The binder covers a largely helical surface of an S100/CaBP-9k-type calcium-binding protein from a teleost fish, where aromatic and aliphatic side chains lie among polar ones. It is a 93-residue minibinder and meets this surface mainly with its first two helices. Every structure and binding outcome here is a computed prediction, not a measurement.

Target sequence: MAEQCSDLEKAIQSLVTNFHSAAGNNSPTLKRDEFKGLLSSQLPNLTKTSASEAGMGEILQQMGVKDGEDISFQHFWNLIQSLATNQHGLLSHEKVSKCAKCVLL

Starting binder, which serves as the first lead: SEKERLRRLLREAIRFMRQLHRDYRRRRRELREKIRNSKDREKYRRKLRRARAIFRIKARLDKLLARLVMAMLGGEGEEAEEAEEAMEMLDAQ

The two are predicted to dock like this:
Amino acid sequence: MAEQCSDLEKAIQSLVTNFHSAAGNNSPTLKRDEFKGLLSSQLPNLTKTSASEAGMGEILQQMGVKDGEDISFQHFWNLIQSLATNQHGLLSHEKVSKCAKCVLL
Amino acid sequence: SEKERLRRLLREAIRFMRQLHRDYRRRRRELREKIRNSKDREKYRRKLRRARAIFRIKARLDKLLARLVMAMLGGEGEEAEEAEEAMEMLDAQ
Repeated sequence: MAEQCSDLEKAIQSLVTNFHSAAGNNSPTLKRDEFKGLLSSQLPNLTKTSASEAGMGEILQQMGVKDGEDISFQHFWNLIQSLATNQHGLLSHEKVSKCAKCVLL
Repeated sequence: SEKERLRRLLREAIRFMRQLHRDYRRRRRELREKIRNSKDREKYRRKLRRARAIFRIKARLDKLLARLVMAMLGGEGEEAEEAEEAMEMLDAQ
């Protein structure tokens, strides 16, 4: 009945919970090392298809994370949306929208 | 506290939905104008179909985030009504 929605809801709840748990000192943001750990544990296919450690930097750049900037929940949510749209074969890099993350798998 | 964190997250979800609504309406208007004014109408019709597909995916995710956070908060407060209104805006598209 709502089987697919239930699975997606569980996945989103897990991502939200794990984002908050990864943040040290109850920070609203993640440091880069904390974010890398979150991706490795919760989105391992994303990290497997990266060619190198340079792939992590590319992900952060596409999320709009500047050098020295911590990762906000908004950055993280933008990544999730980009991954979802990318899986539906929406692969064009021509940007007429504000979505900068359409190149991720 | 946990409730304060969840209320902040709900306000962010509302903001995401409102921004998505505005961005999509603007993009849709732009593409409809180009379809009307361009010799290559099928190019812009394809872009419009893509924009709508992207909007539907993002809207589903934003609404799920809001619903999950509201469930964790017990569904009360000023933010819950605001979230319901934002979800209705997305559904009307």

The first candidate changes F to Y at position 16 and L to S at position 61, and modelled binding moves sharply downward. In the lead, binder F16 rests against target F73, Q74 and W77, while binder L61 lies on target W77 and Q81. The candidate has no reliable placement on the target. Small, polar serine may leave the tryptophan uncovered, though this pair alone cannot separate the two substitutions.

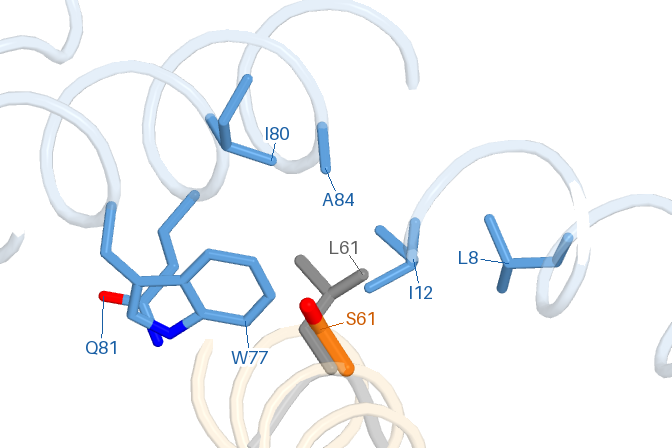
L to S at binder position 61, overlaid on the lead's pose near target I12, W77, I80 and Q81, with the old side chain gray, the new one orange and target residues blue. Only one of the repeated predictions is pictured each time, with dashes for its possible hydrogen bonds; the text counts only contacts that most of the models share.

Given L to E at position 65, the candidate is expected to fall far short of the current lead. Binder L65 sits against the rings of target F73 and W77, and with glutamate the model finds no convincing complex. Burying a carboxylate between aromatic rings probably costs hydration with little in return.

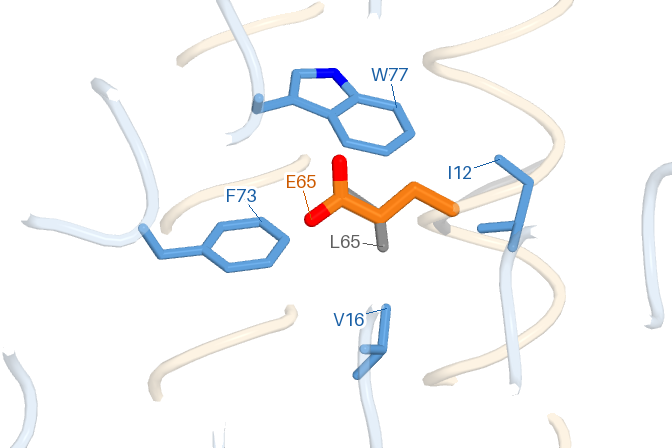
L to E at binder position 65, overlaid on the lead's pose beside target I12, V16, F73 and W77.

Changing F to Y at position 16 and L to M at position 61 likely favors complex formation, and this candidate becomes the current lead. Binder Y16 keeps the phenylalanine's contacts and adds a hydrogen bond to the backbone of target Q74. Binder M61 still meets target W77 and Q81, and its flexible chain also reaches I12, I80 and A84. Elsewhere, binder R5 gains a hydrogen bond to target N26. Either substitution could supply the gain, but since the first candidate also carried Y16, serine now looks responsible for that loss.

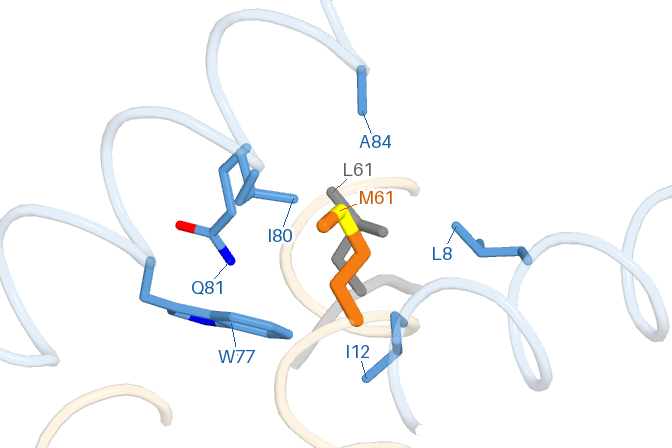
L to M at binder position 61, among target L8, I12, W77, I80, Q81 and A84.

Applied to the current lead, L to A at position 9 and R to N at position 15 strongly disfavor predicted binding. Binder L9 leans on target F73, whereas binder R15 only grazes target Q74. No dependable pose remains. Shortening the leucine removes the more substantial contact and is the likelier cause, although asparagine also suits helices poorly.

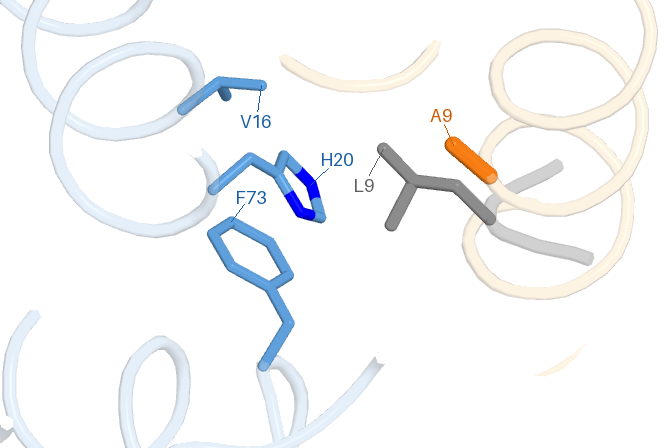
L to A at binder position 9, near target V16, H20 and F73.

With Y to F at position 16 and M to A at position 61, computed binding drops steeply. The binder loses the hydroxyl that presumably bonds to the backbone of target Q74, along with the methionine's reach across target I12, W77 and I80, and its placement becomes uncertain. The starting design docks with F16, so suspicion falls mainly on a gap left by alanine.

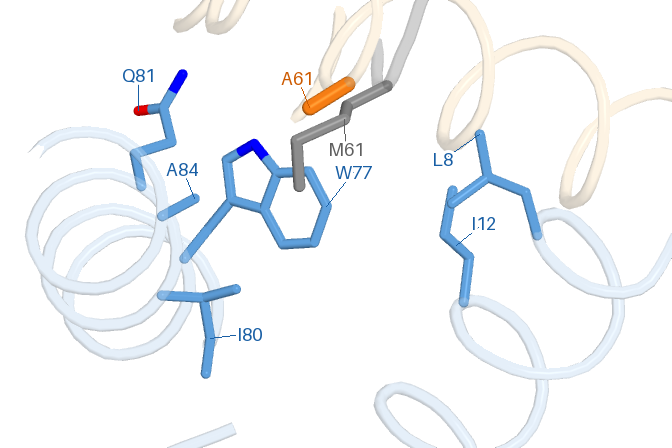
M to A at binder position 61, facing target I12, W77, I80, Q81 and A84.

A candidate with R to F at position 5 and L to N at position 9 is expected to trail the current lead by a wide margin. Binder R5 lies along target H20 and hydrogen-bonds to N26, a bond the phenylalanine side chain cannot make. Asparagine puts a polar amide where binder L9 meets target F73. Either change could explain why the model settles on no clear arrangement.

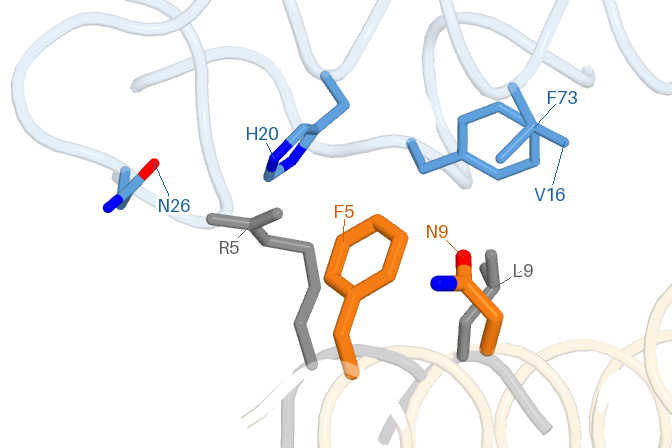
R to F at binder position 5 and L to N at position 9, with target V16, H20, N26 and F73.

Substituting I to T at position 54 likely leaves complex formation about unchanged, so the lead stays. Binder I54 touches target T85 and L90, while the smaller threonine keeps only T85. Binder I57 also loses target H88, and the backbone of binder K58 gains a hydrogen bond to target Q81. These changes may offset each other, or the L90 contact may simply contribute little.

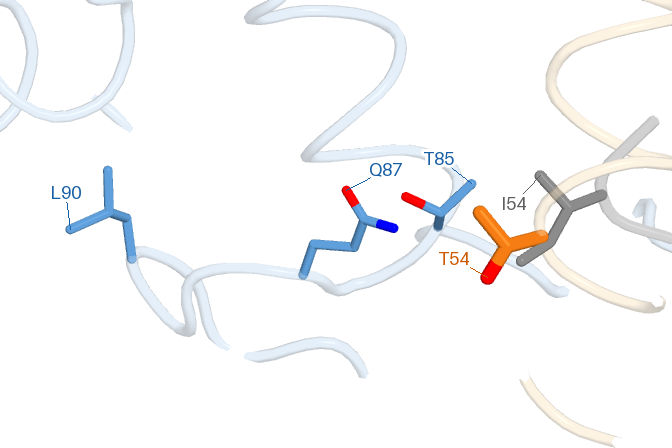
I to T at binder position 54, near target T85, Q87 and L90.

On its own, L to K at position 9 heavily disfavors modelled binding. A charged amine replaces the binder's branched hydrocarbon next to target F73, and no trustworthy complex emerges. This isolates position 9 as sensitive and suggests that it needs a nonpolar side chain.

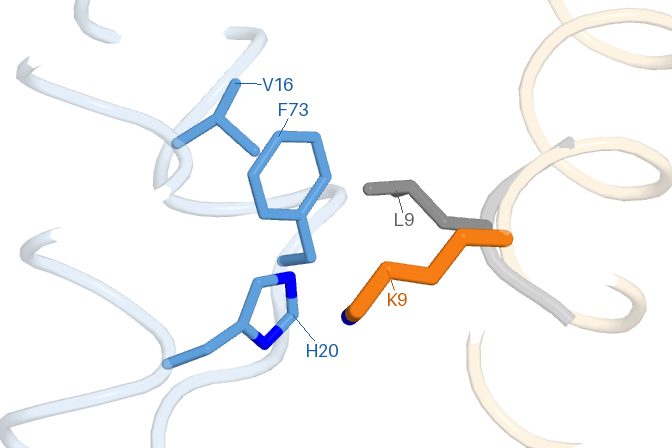
L to K at binder position 9, overlaid on the lead's pose by target V16, H20 and F73.

Per the model, binding falls a long way after L to G at position 9 and R to I at position 60. Glycine removes the side chain that meets target F73 and may loosen the binder's first helix. Isoleucine cannot keep the salt bridge between binder R60 and target E9. The pose is unresolved, and the two effects cannot be told apart.

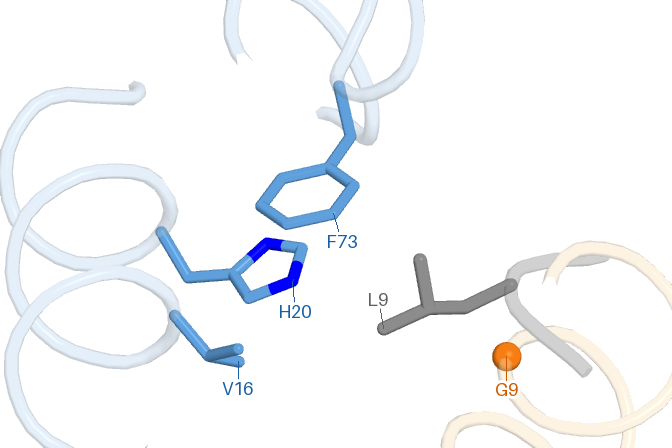
L to G at binder position 9, opposite target V16, H20 and F73.

Given Y to V at position 16 and R to F at position 60, the candidate is expected to bind much less well than the current lead. Valine lacks both the ring that spans target F73, Q74 and W77 and the hydroxyl for the backbone bond. Phenylalanine gives up the salt bridge to target E9. With no credible pose, either loss remains a possible cause.

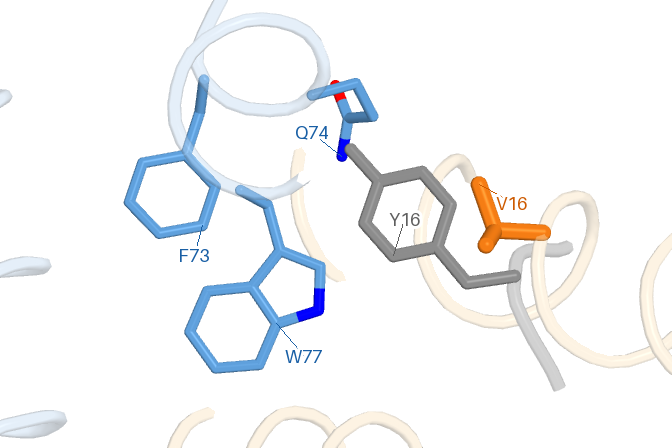
Y to V at binder position 16, beside target F73, Q74 and W77.

Combining R to S at position 5 with L to W at position 9 likely works strongly against complex formation, and the model cannot place the binder securely. Serine is probably too short to follow arginine to target H20 and N26. Tryptophan is hydrophobic but may be too bulky beside target F73, an inference that the accompanying serine leaves open.

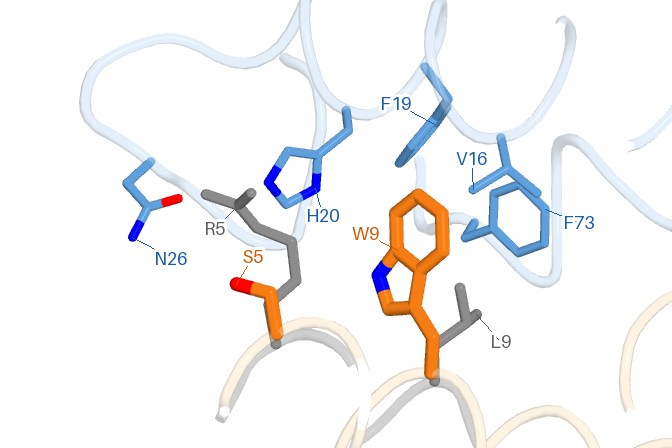
L to W at binder position 9 and R to S at position 5, with target V16, F19, H20, N26 and F73.

Applied together, R to Y at position 50 and M to K at position 61 greatly disfavor predicted binding. Binder R50 merely brushes target L90 and L91, whereas binder M61 is nestled among target I12, W77, I80, Q81 and A84. Lysine is about as long as methionine but carries a charge into that mostly nonpolar hollow, making it the more plausible reason that no firm pose is found.

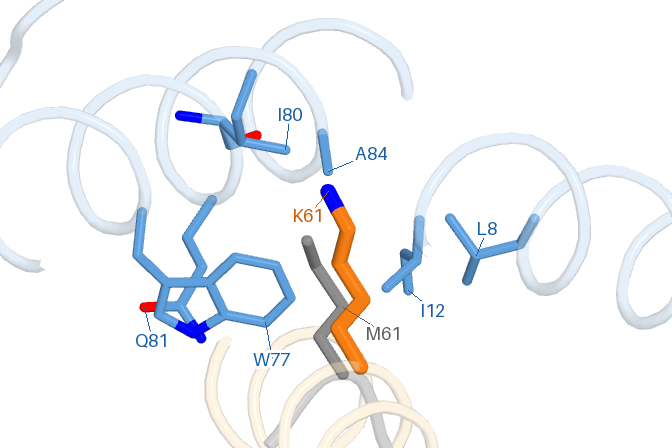
M to K at binder position 61, overlaid on the lead's pose among target I12, W77, I80 and A84.

After D to P at position 62, modelled binding moves far downward and the docking becomes unreliable. Binder D62 hydrogen-bonds to target W77 and Q81. Proline cannot supply those side-chain bonds and, lacking a backbone NH, may also distort the helix that carries binder M61 and L65.

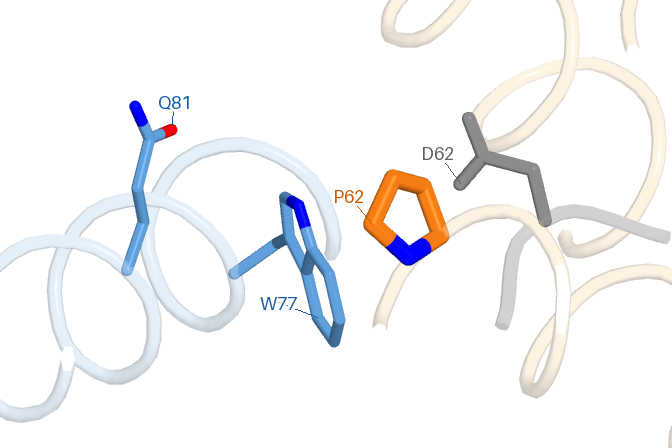
D to P at binder position 62, next to target W77 and Q81.

Given A to R at position 71, the candidate is expected to surpass the current lead, and it takes over. Binder A71 has no consistent contact with the target, but the long, positive arginine reaches target E9 and forms a salt bridge. The backbone of binder K58 also gains a hydrogen bond to target Q81. The benefit plausibly comes from adding a charge pair without giving up a nonpolar contact.

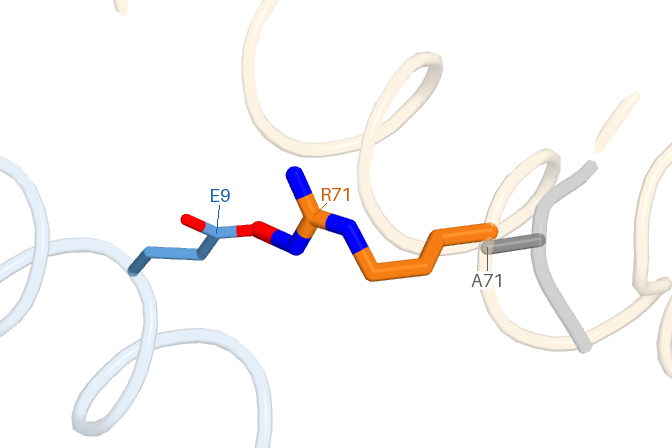
A to R at binder position 71, with target E9.

Changing R to Y at position 5 and L to I at position 65 likely disfavors complex formation severely, leaving no well-defined pose. In the current lead, binder R5 both lies against and hydrogen-bonds to target H20, and binder L65 covers target F73 and W77. Isoleucine is just as nonpolar but branches nearer the backbone, so it may fit those rings poorly. The tyrosine could equally be responsible.

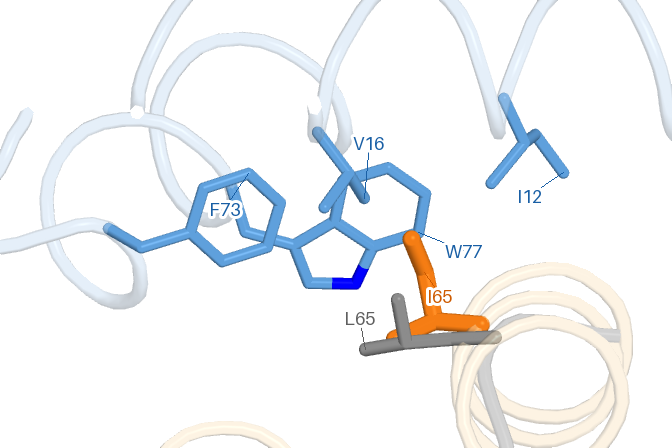
L to I at binder position 65, near target I12, V16, F73 and W77.

Applied to the current lead, R to V at position 60 and L to I at position 68 favor predicted binding, and both are carried forward. By now binder R60 no longer pairs with target E9 and only skims C5 and L8, whereas the compact, nonpolar valine settles against target A100. Binder I68 retains the leucine's contacts with target I12 and Q13 and adds E9. Farther off, binder E2 meets and hydrogen-bonds to target H20, while binder R5 bonds to that histidine's backbone. Neither substitution can be credited alone.

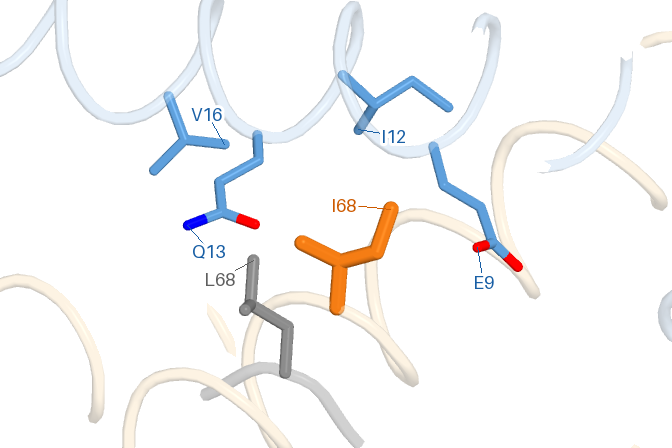
L to I at binder position 68, along target E9, I12, Q13 and V16.

With L to Q at position 9 and D to V at position 91, computed binding declines sharply, although a pose persists. Binder L9 touches target V16 and F73; glutamine keeps F73 and hydrogen-bonds to H20 but loses V16. Binder E2 lets go of H20 and binder R5 loses its bond to the backbone of target S27, while new contacts form with target P28 and L90. Position 91 goes from a faint touch on target L104 to nothing steady. The likelier explanation is that a hydrogen bond cannot make up for leucine's nonpolar fit.

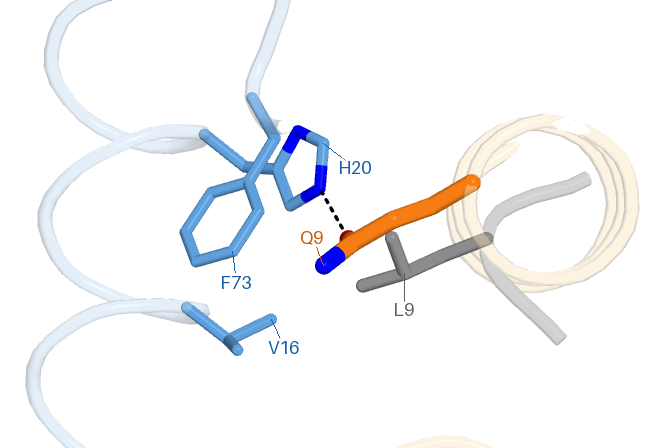
L to Q at binder position 9, with target V16, H20 and F73.

Given R to Q at position 15 and M to F at position 61, the candidate is expected to roughly equal the current lead, which is retained. Glutamine drops the hydrogen bond from binder R15 to target Q74. Phenylalanine preserves the methionine's contacts with target W77, I80, Q81 and A84 and extends to L8. The hollow appears to accept a ring, though a gain there could mask a loss at position 15.

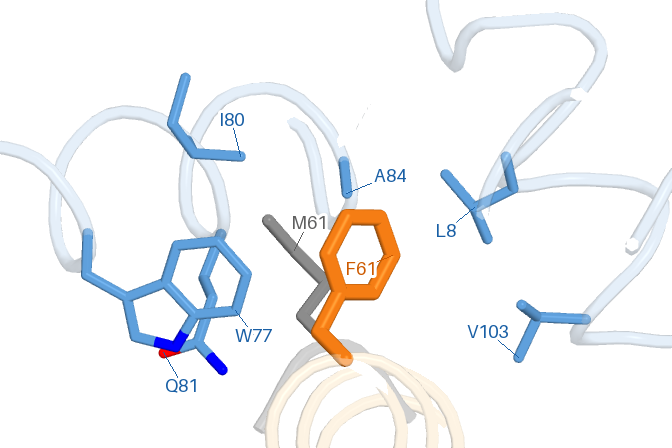
M to F at binder position 61, among target L8, W77, I80, Q81, A84 and V103.

The best design overall carries F to Y at position 16, R to V at position 60, L to M at position 61, L to I at position 68 and A to R at position 71. It is predicted to bind far better than the starting design, with a confidently modelled interface.

Final binder: SEKERLRRLLREAIRYMRQLHRDYRRRRRELREKIRNSKDREKYRRKLRRARAIFRIKAVMDKLLARIVMRMLGGEGEEAEEAEEAMEMLDAQ

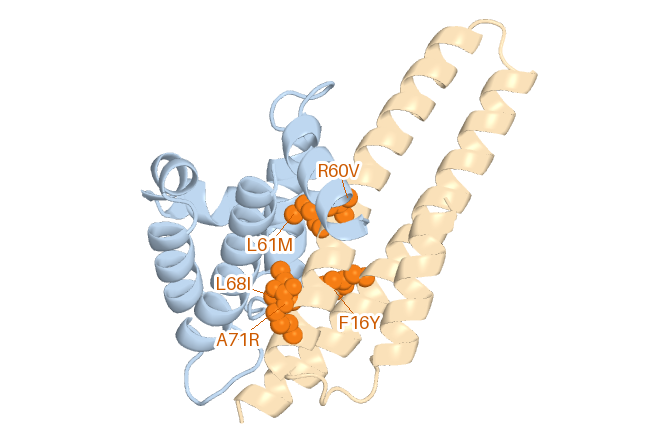
The whole final complex, with the target pale blue, the binder pale orange and the side chains that differ from the start as orange spheres.

The predictions favor a binder that covers target F73 and W77 with well-fitted hydrophobic side chains. That means leucine at binder positions 9 and 65, an aromatic at 16, where tyrosine also bonds to the backbone of target Q74, and a sizeable nonpolar residue such as methionine or phenylalanine at 61. Valine at 60 and isoleucine at 68, favored as a pair, extend the cover toward target A100 and I12.

Around this core, the predictions favor aspartate at binder position 62 for target W77 and Q81, and arginine at 5 for target H20 and N26, although position 5 is never varied alone. Arginine at 71 helps, apparently through target E9, but that salt bridge is not among the final model's contacts. Positions 15 and 54 look more forgiving. The things to avoid are charged side chains at 9, 61 and 65, small or polar ones at 9 and 61, and proline within the second helix.